The target is ribonuclease P protein subunit p14-like, from Deuterostomia.

Target sequence, possibly one domain of the protein: MSFFQRVVSKGSAEKFYLKVTIEFENPDTILNPVEFRALVSKAVRQLYGETGASIPVDVLRYQDITKEAILRVPGRSLVKCWSALTLLGEYAQESCAIRVNQVSPQLLALAVDSRHFFQDLPN

Starting binder sequence: SVKALRKVVRQVAERIDSGIMSREMNILILRLFIEFLREELEEAKKSGASEEDIEALKEMIEEMEERLRYYEENPELN

Modelled complex:
Amino acid sequence: MSFFQRVVSKGSAEKFYLKVTIEFENPDTILNPVEFRALVSKAVRQLYGETGASIPVDVLRYQDITKEAILRVPGRSLVKCWSALTLLGEYAQESCAIRVNQVSPQLLALAVDSRHFFQDLPN
Amino acid sequence: SVKALRKVVRQVAERIDSGIMSREMNILILRLFIEFLREELEEAKKSGASEEDIEALKEMIEEMEERLRYYEENPELN
């Protein structure tokens, strides 16, 4: 059994990493990291309610200029998180959309396409 | 809502069909979403959802199951 097949067979109980991009109606809109985390929290709350079925979505990296981010979620929450991100349509009264570009059980698999983006991540 | 779920399923399918992720990743994603949709279908039946909503959920499940069978039957895809 290959390494990838072993990781995939454990995926529903482990962590998944999502490479995402946020787009705003005004392309000059810039969110700081606190605002971006609030936006992600809003997406989850909007779809699944405010009474605390809180999905633990970790923002590991967010670059405000490129609007790229890396999120980490538990494997059992991948569907719910992806759904919530897809359905978010606005933040602070401005239209926006989050695009899930890539999903992987390993963070380094996402690094192949964005070497400079990952230079500051801890080893 | 069922309309919102349709949007999610379409976006996920587009990402799968793009070829950017491996065969094994696509199979995993499909299995997770099919399980999720089956749970939604059972909840819709218990809550007395309309026949239109139930049929839409069944169609979404069938579309994802067709993709899953495609990948499972073609082990040389990557």

All structures and binding outcomes here are computed predictions, not measurements.

## Variant 1: M21F

What happens when M21F puts an aromatic ring in the binder's loop? The variant scores below the starting design, which remains the reference, meaning the best design so far. Met21 rests against target Val103, and Phe21 touches both Val103 and Trp82. Binder Arg15 meanwhile trades its contact with target Asn101 for a hydrogen bond to the Val100 backbone, so the rigid ring may disturb its neighbours.

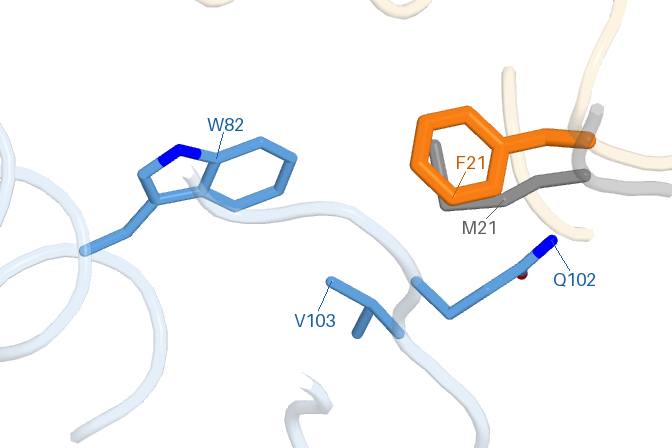
M21F beside target Trp82, Gln102 and Val103, with the old side chain gray, the new one orange and target residues blue. These views use one predicted model apiece and draw its polar contacts as dashes; the text goes by what most predictions agree on, which may be fewer bonds.

## Variant 2: I20V

How does shortening the adjacent loop residue with I20V fare? It comes out ahead in the prediction and becomes the reference. Ile20 only grazes target Asn101, while Val20 brushes Asn101 and Gln102, and binder Lys7 gains contact with target Thr86. The smaller side chain may let the loop settle better, though such light contacts are thin evidence.

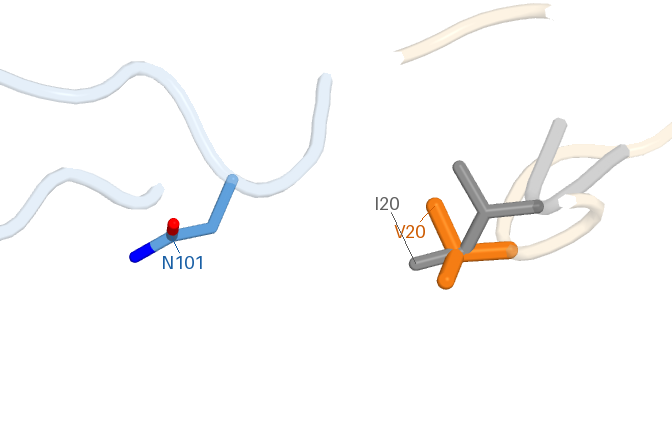
I20V beside target Asn101.

## Variant 3: E24D

Does a shorter acid, E24D, matter in helix 2? The score is essentially level, and the reference keeps Glu24. Glutamate skims target Phe4, whereas aspartate has no lasting contact, suggesting that this touch contributes little.

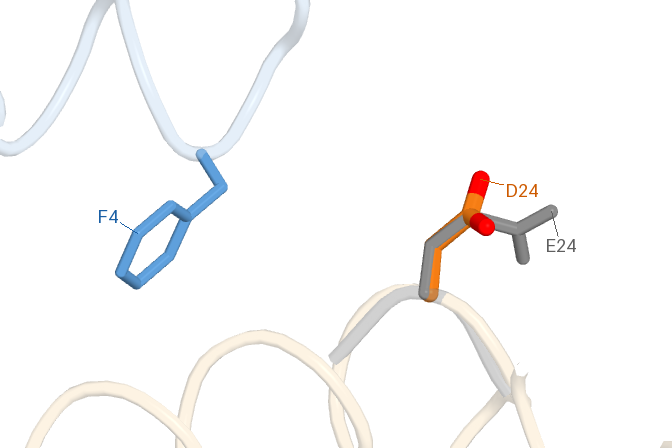
E24D near target Phe4.

## Variant 4: V12P

What does V12P do in helix 1? It scores far below the reference. Both residues lie against target Trp82, but binder Val8 and Gln11 now lose their packing against target Thr86. Proline lacks the backbone NH that a helix uses for hydrogen bonding, so it probably distorts this stretch.

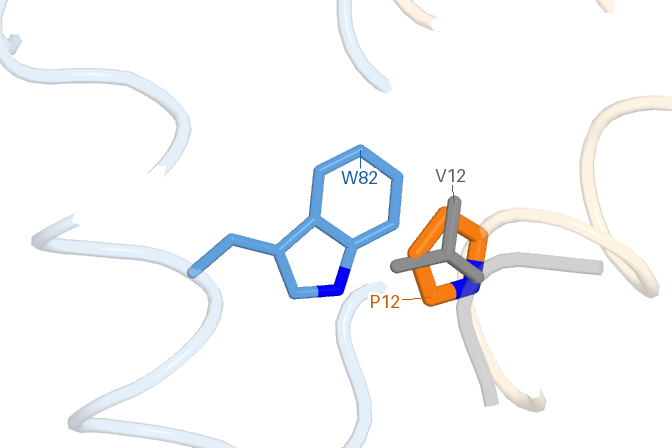
V12P beside target Trp82.

## Variant 5: F36G

What follows when F36G removes a side chain from helix 2? The variant is far inferior by the score. Phe36 covers target Val79; with glycine, that contact disappears and the binder shifts on the target. Lost hydrophobic packing and a more flexible helix could both contribute.

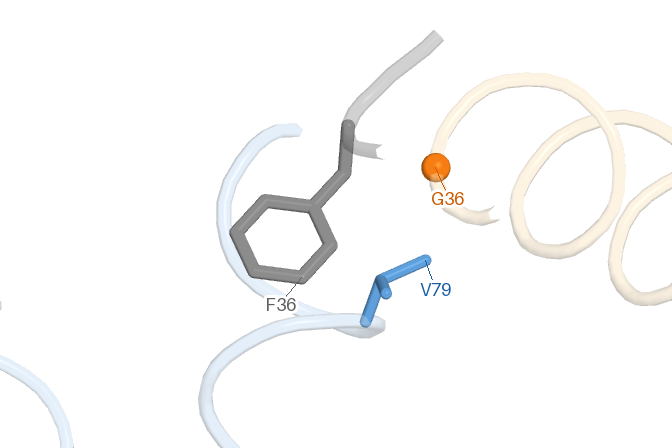
F36G beside target Val79.

## Variant 6: E24M and F33I

How do E24M and F33I fare together in helix 2? They come out far behind the reference. Beforehand, Glu24 grazes target Phe4 and Phe33 sits against target Val79 and Trp82. Afterwards, the binder cannot be placed reliably. Loss of the ring is the likelier cause, but neither substitution is tested alone.

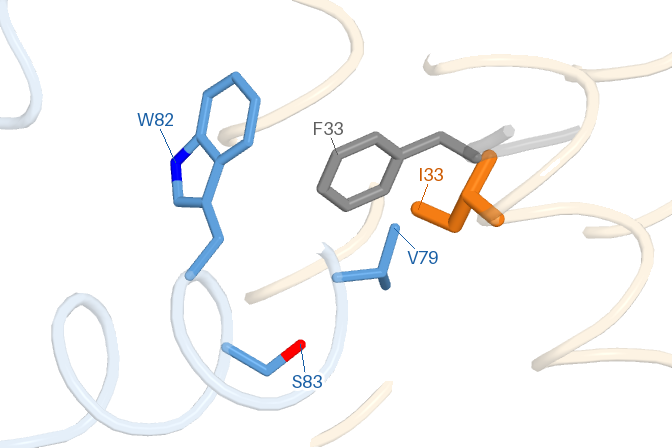
F33I with target Val79, Trp82 and Ser83.

## Variant 7: K7Q and F36R

What comes of pairing K7Q in helix 1 with F36R in helix 2? The pair scores far below the reference. Lys7 touches target Thr86 and Leu87, while Gln7 keeps only Leu87. Arg36 still reaches target Val79, but brings a charge to a hydrophobic partner. That mismatch is a plausible cause, though its effect cannot be separated from that of K7Q.

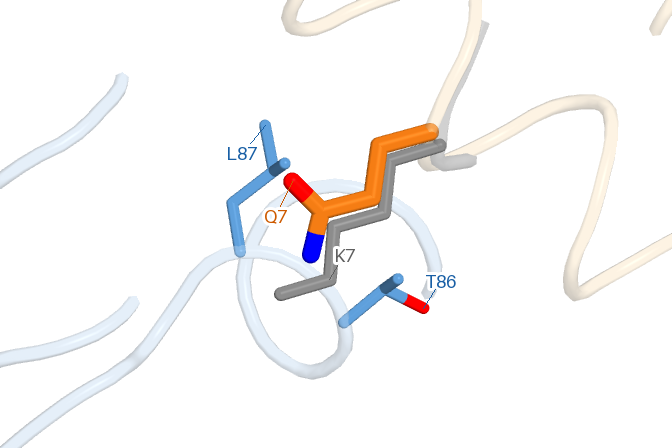
K7Q with target Thr86 and Leu87.

## Variant 8: R15F

How does exchanging a charge for a ring, R15F, affect helix 1? The result is far inferior by the score. Arg15 lies along target Trp82, Val100 and Asn101. Phe15 gives up Val100 and extends to Gln102 and Val103, both of which binder Met21 loses. The ring appears to compete with the loop for the same surface.

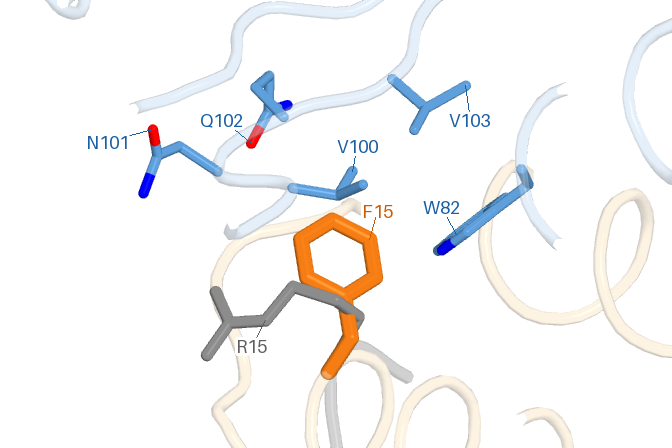
R15F with target Trp82 and Val100 through Val103.

## Variant 9: L32Y

Where does L32Y, in helix 2, leave the design? It finishes far behind in the prediction. Leu32 lightly touches target Leu78 and Val79, whereas Tyr32 meets Gly75. The larger, more polar side chain may fit poorly where leucine sits, although the contacts alone do not explain so large a drop.

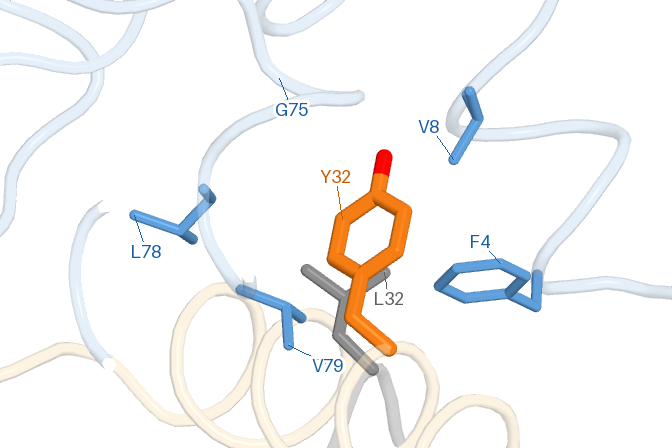
L32Y among target Phe4, Val8, Gly75, Leu78 and Val79.

## Variant 10: R31P

What is the effect of R31P in helix 2? The variant scores far below the reference. Neither residue holds a steady contact with the target, yet packing changes elsewhere: binder Lys7 leaves target Thr86, and binder Met21 leaves target Gln102. Proline probably acts indirectly, by deforming a helix that carries interface residues.

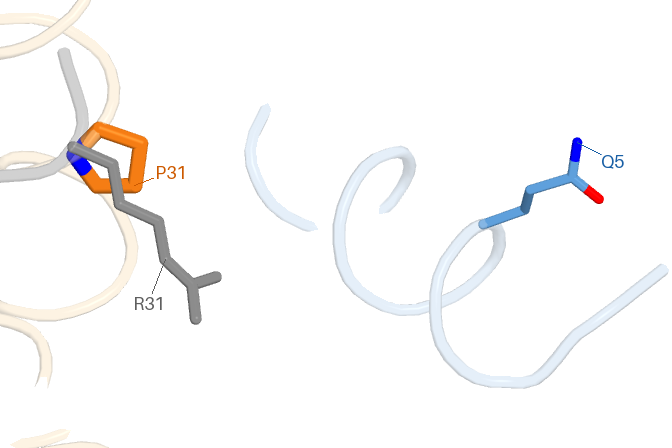
R31P near target Gln5.

## Variant 11: R15Q and M21F

How does R15Q combine with M21F? The combination is far inferior by the score. Gln15 replaces arginine's packing with a hydrogen bond to the target's Val100 backbone. Phe21 keeps target Gln102 but exchanges Val103 for Trp82, and binder Met25 loses target Phe16. M21F is unfavorable alone in the starting design, but each substitution's share here is unknown.

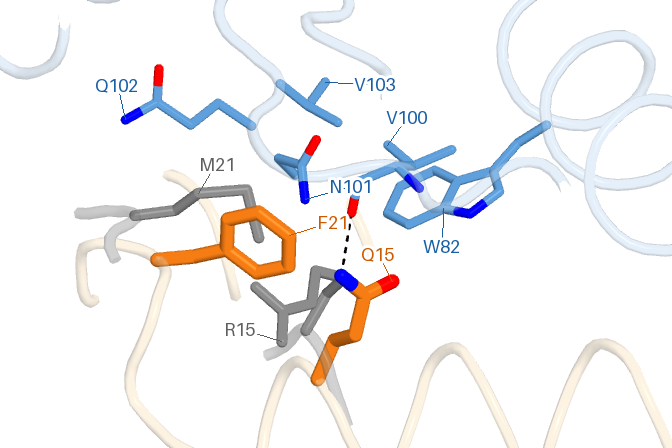
M21F and R15Q with target Trp82 and Val100 through Val103.

## Variant 12: F33P

What does F33P do in helix 2? It puts the variant far behind the reference. Phe33 nestles against target Val79 and Trp82, while the proline version yields no trustworthy arrangement of the complex. Removing the ring and interrupting the helix are both reasonable explanations.

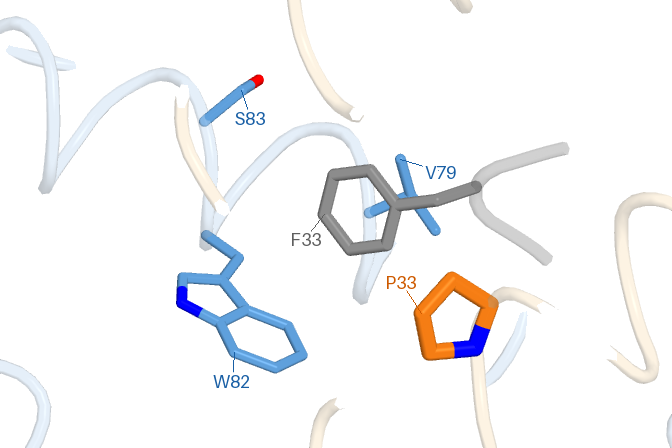
F33P with target Val79, Trp82 and Ser83.

## Variant 13: Q11S and R15K

How does helix 1 respond to Q11S with R15K? This variant scores below the reference. Gln11 leans on target Thr86, whereas Ser11 hydrogen-bonds to Trp82. Lys15 retains arginine's packing partners but places its positive charge near target Arg99. Repulsion may outweigh the new bond, though the pairing leaves this uncertain.

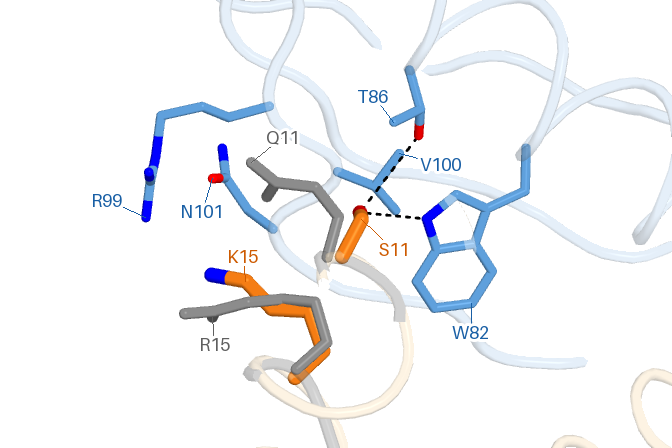
R15K and Q11S with target Trp82, Thr86, Arg99, Val100 and Asn101.

## Variant 14: R15M

What about a flexible, uncharged side chain through R15M? It is far inferior by the score. Met15 keeps arginine's contacts with target Trp82, Val100 and Asn101 and adds Gln102 and Val103. Wider contact evidently does not guarantee better predicted binding. As with phenylalanine, a nonpolar group may be a poor partner for the backbone of this target strand.

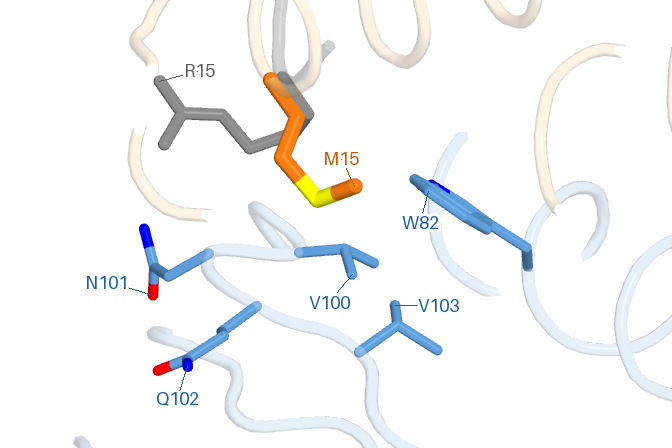
R15M with target Trp82 and Val100 through Val103.

## Variant 15: Q11S and E35Q

What happens when Q11S accompanies E35Q in helix 2? The pair is superior by the score, and both join I20V in the reference. Ser11 preserves glutamine's contact with target Thr86 and adds a hydrogen bond to Trp82. Neither Glu35 nor Gln35 steadily engages the target. The contacts point toward serine, but removing a negative charge at position 35 could also matter.

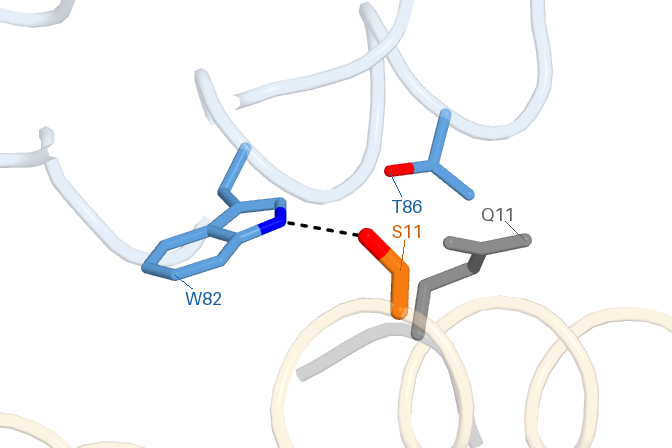
Q11S with target Trp82 and Thr86.

## Variant 16: R15T

How does a short, branched side chain fare with R15T? It scores above the reference and is carried forward. Thr15 stays against target Trp82 and replaces arginine's packing on Val100 and Asn101 with a hydrogen bond to the Val100 backbone. With both a methyl and a hydroxyl group, threonine seems suited to a site offering an aromatic ring beside polar backbone.

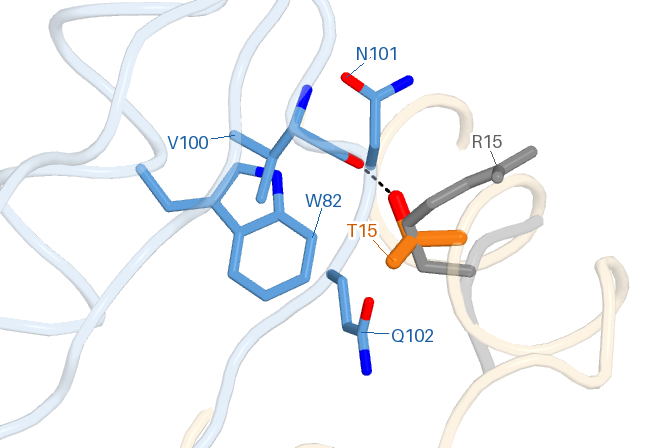
R15T with target Trp82, Val100, Asn101 and Gln102.

## Variant 17: A4V

Does extra bulk from A4V matter early in helix 1? The prediction is about even, so the reference keeps Ala4. Both side chains touch target Leu87, and binder Val8 loses target Thr86. The added bulk finds no new partner.

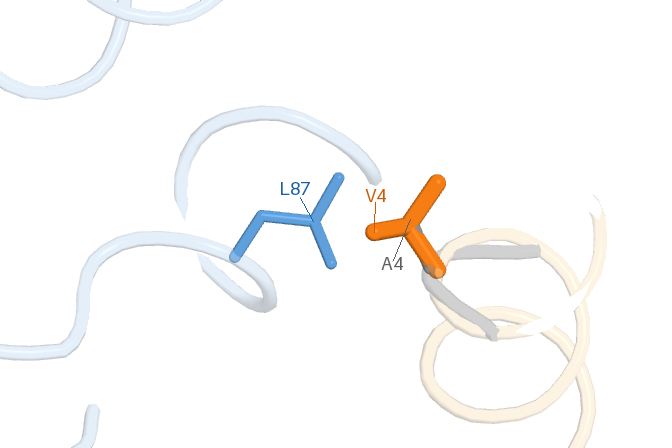
A4V beside target Leu87.

## Variant 18: T15Q

What does a longer polar side chain bring with T15Q? The variant comes out far behind the reference. Gln15 keeps the contact with target Trp82 and the bond to the Val100 backbone, and adds packing on Val100 and Asn101. However, binder Glu14 loses its salt bridge to target Arg99, and binder Val20 leaves target Gln102. The backbone bond alone is apparently insufficient; threonine may supply it without unsettling nearby contacts.

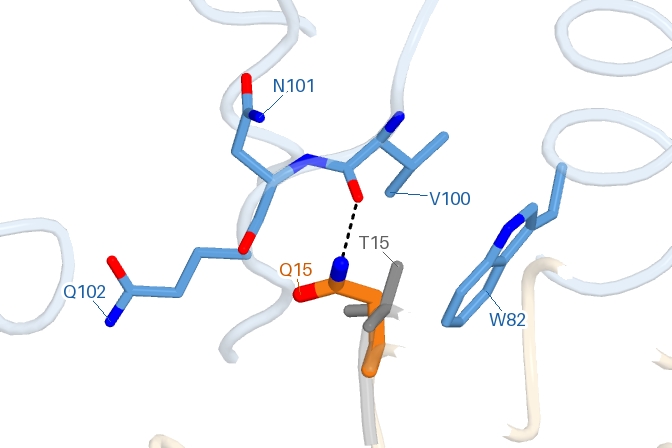
T15Q with target Trp82, Val100, Asn101 and Gln102.

## What the target wants

The best design overall is variant 16, which carries I20V, Q11S, E35Q and R15T. It scores far above the starting design, and its interface is predicted with confidence.

Final binder sequence: SVKALRKVVRSVAETIDSGVMSREMNILILRLFIQFLREELEEAKKSGASEEDIEALKEMIEEMEERLRYYEENPELN

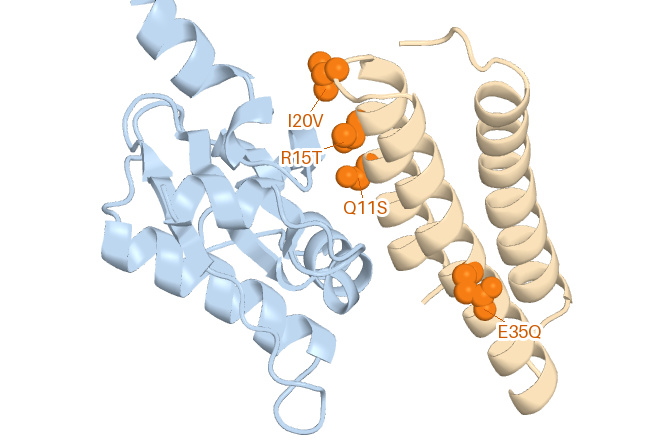
The whole final complex, with the target pale blue, the binder pale orange and side chains that differ from the start as orange spheres.

The predictions favor hydrophobic cover for target Trp82 and Val79. Binder Val12, Ile29 and Phe33 gather around the tryptophan, while Phe33 and Phe36 cover the valine. Every variant replacing either phenylalanine falls far behind. Binder Met25 and Leu28 extend the packing to target Phe16. In the loop, the preference is for valine at 20, against target Gln102, and flexible methionine at 21, against Gln102 and Val103.

Along helix 1, binder Ala4, Lys7 and Val8 meet target Leu87, and the favored design has small hydroxyl-bearing residues at 11 and 15. Ser11 hydrogen-bonds to target Trp82 and Thr86, although its benefit is never isolated. Thr15 bonds to the target's Val100 backbone, while binder Glu14 pairs with target Arg99.

The predictions disfavor proline within either helix, glycine at 36, aromatic replacements at 21 and 32, and phenylalanine, methionine or glutamine at 15. Several of those side chains touch more of the target yet score lower, which suggests that fitting in with neighbouring residues matters more here than adding contacts.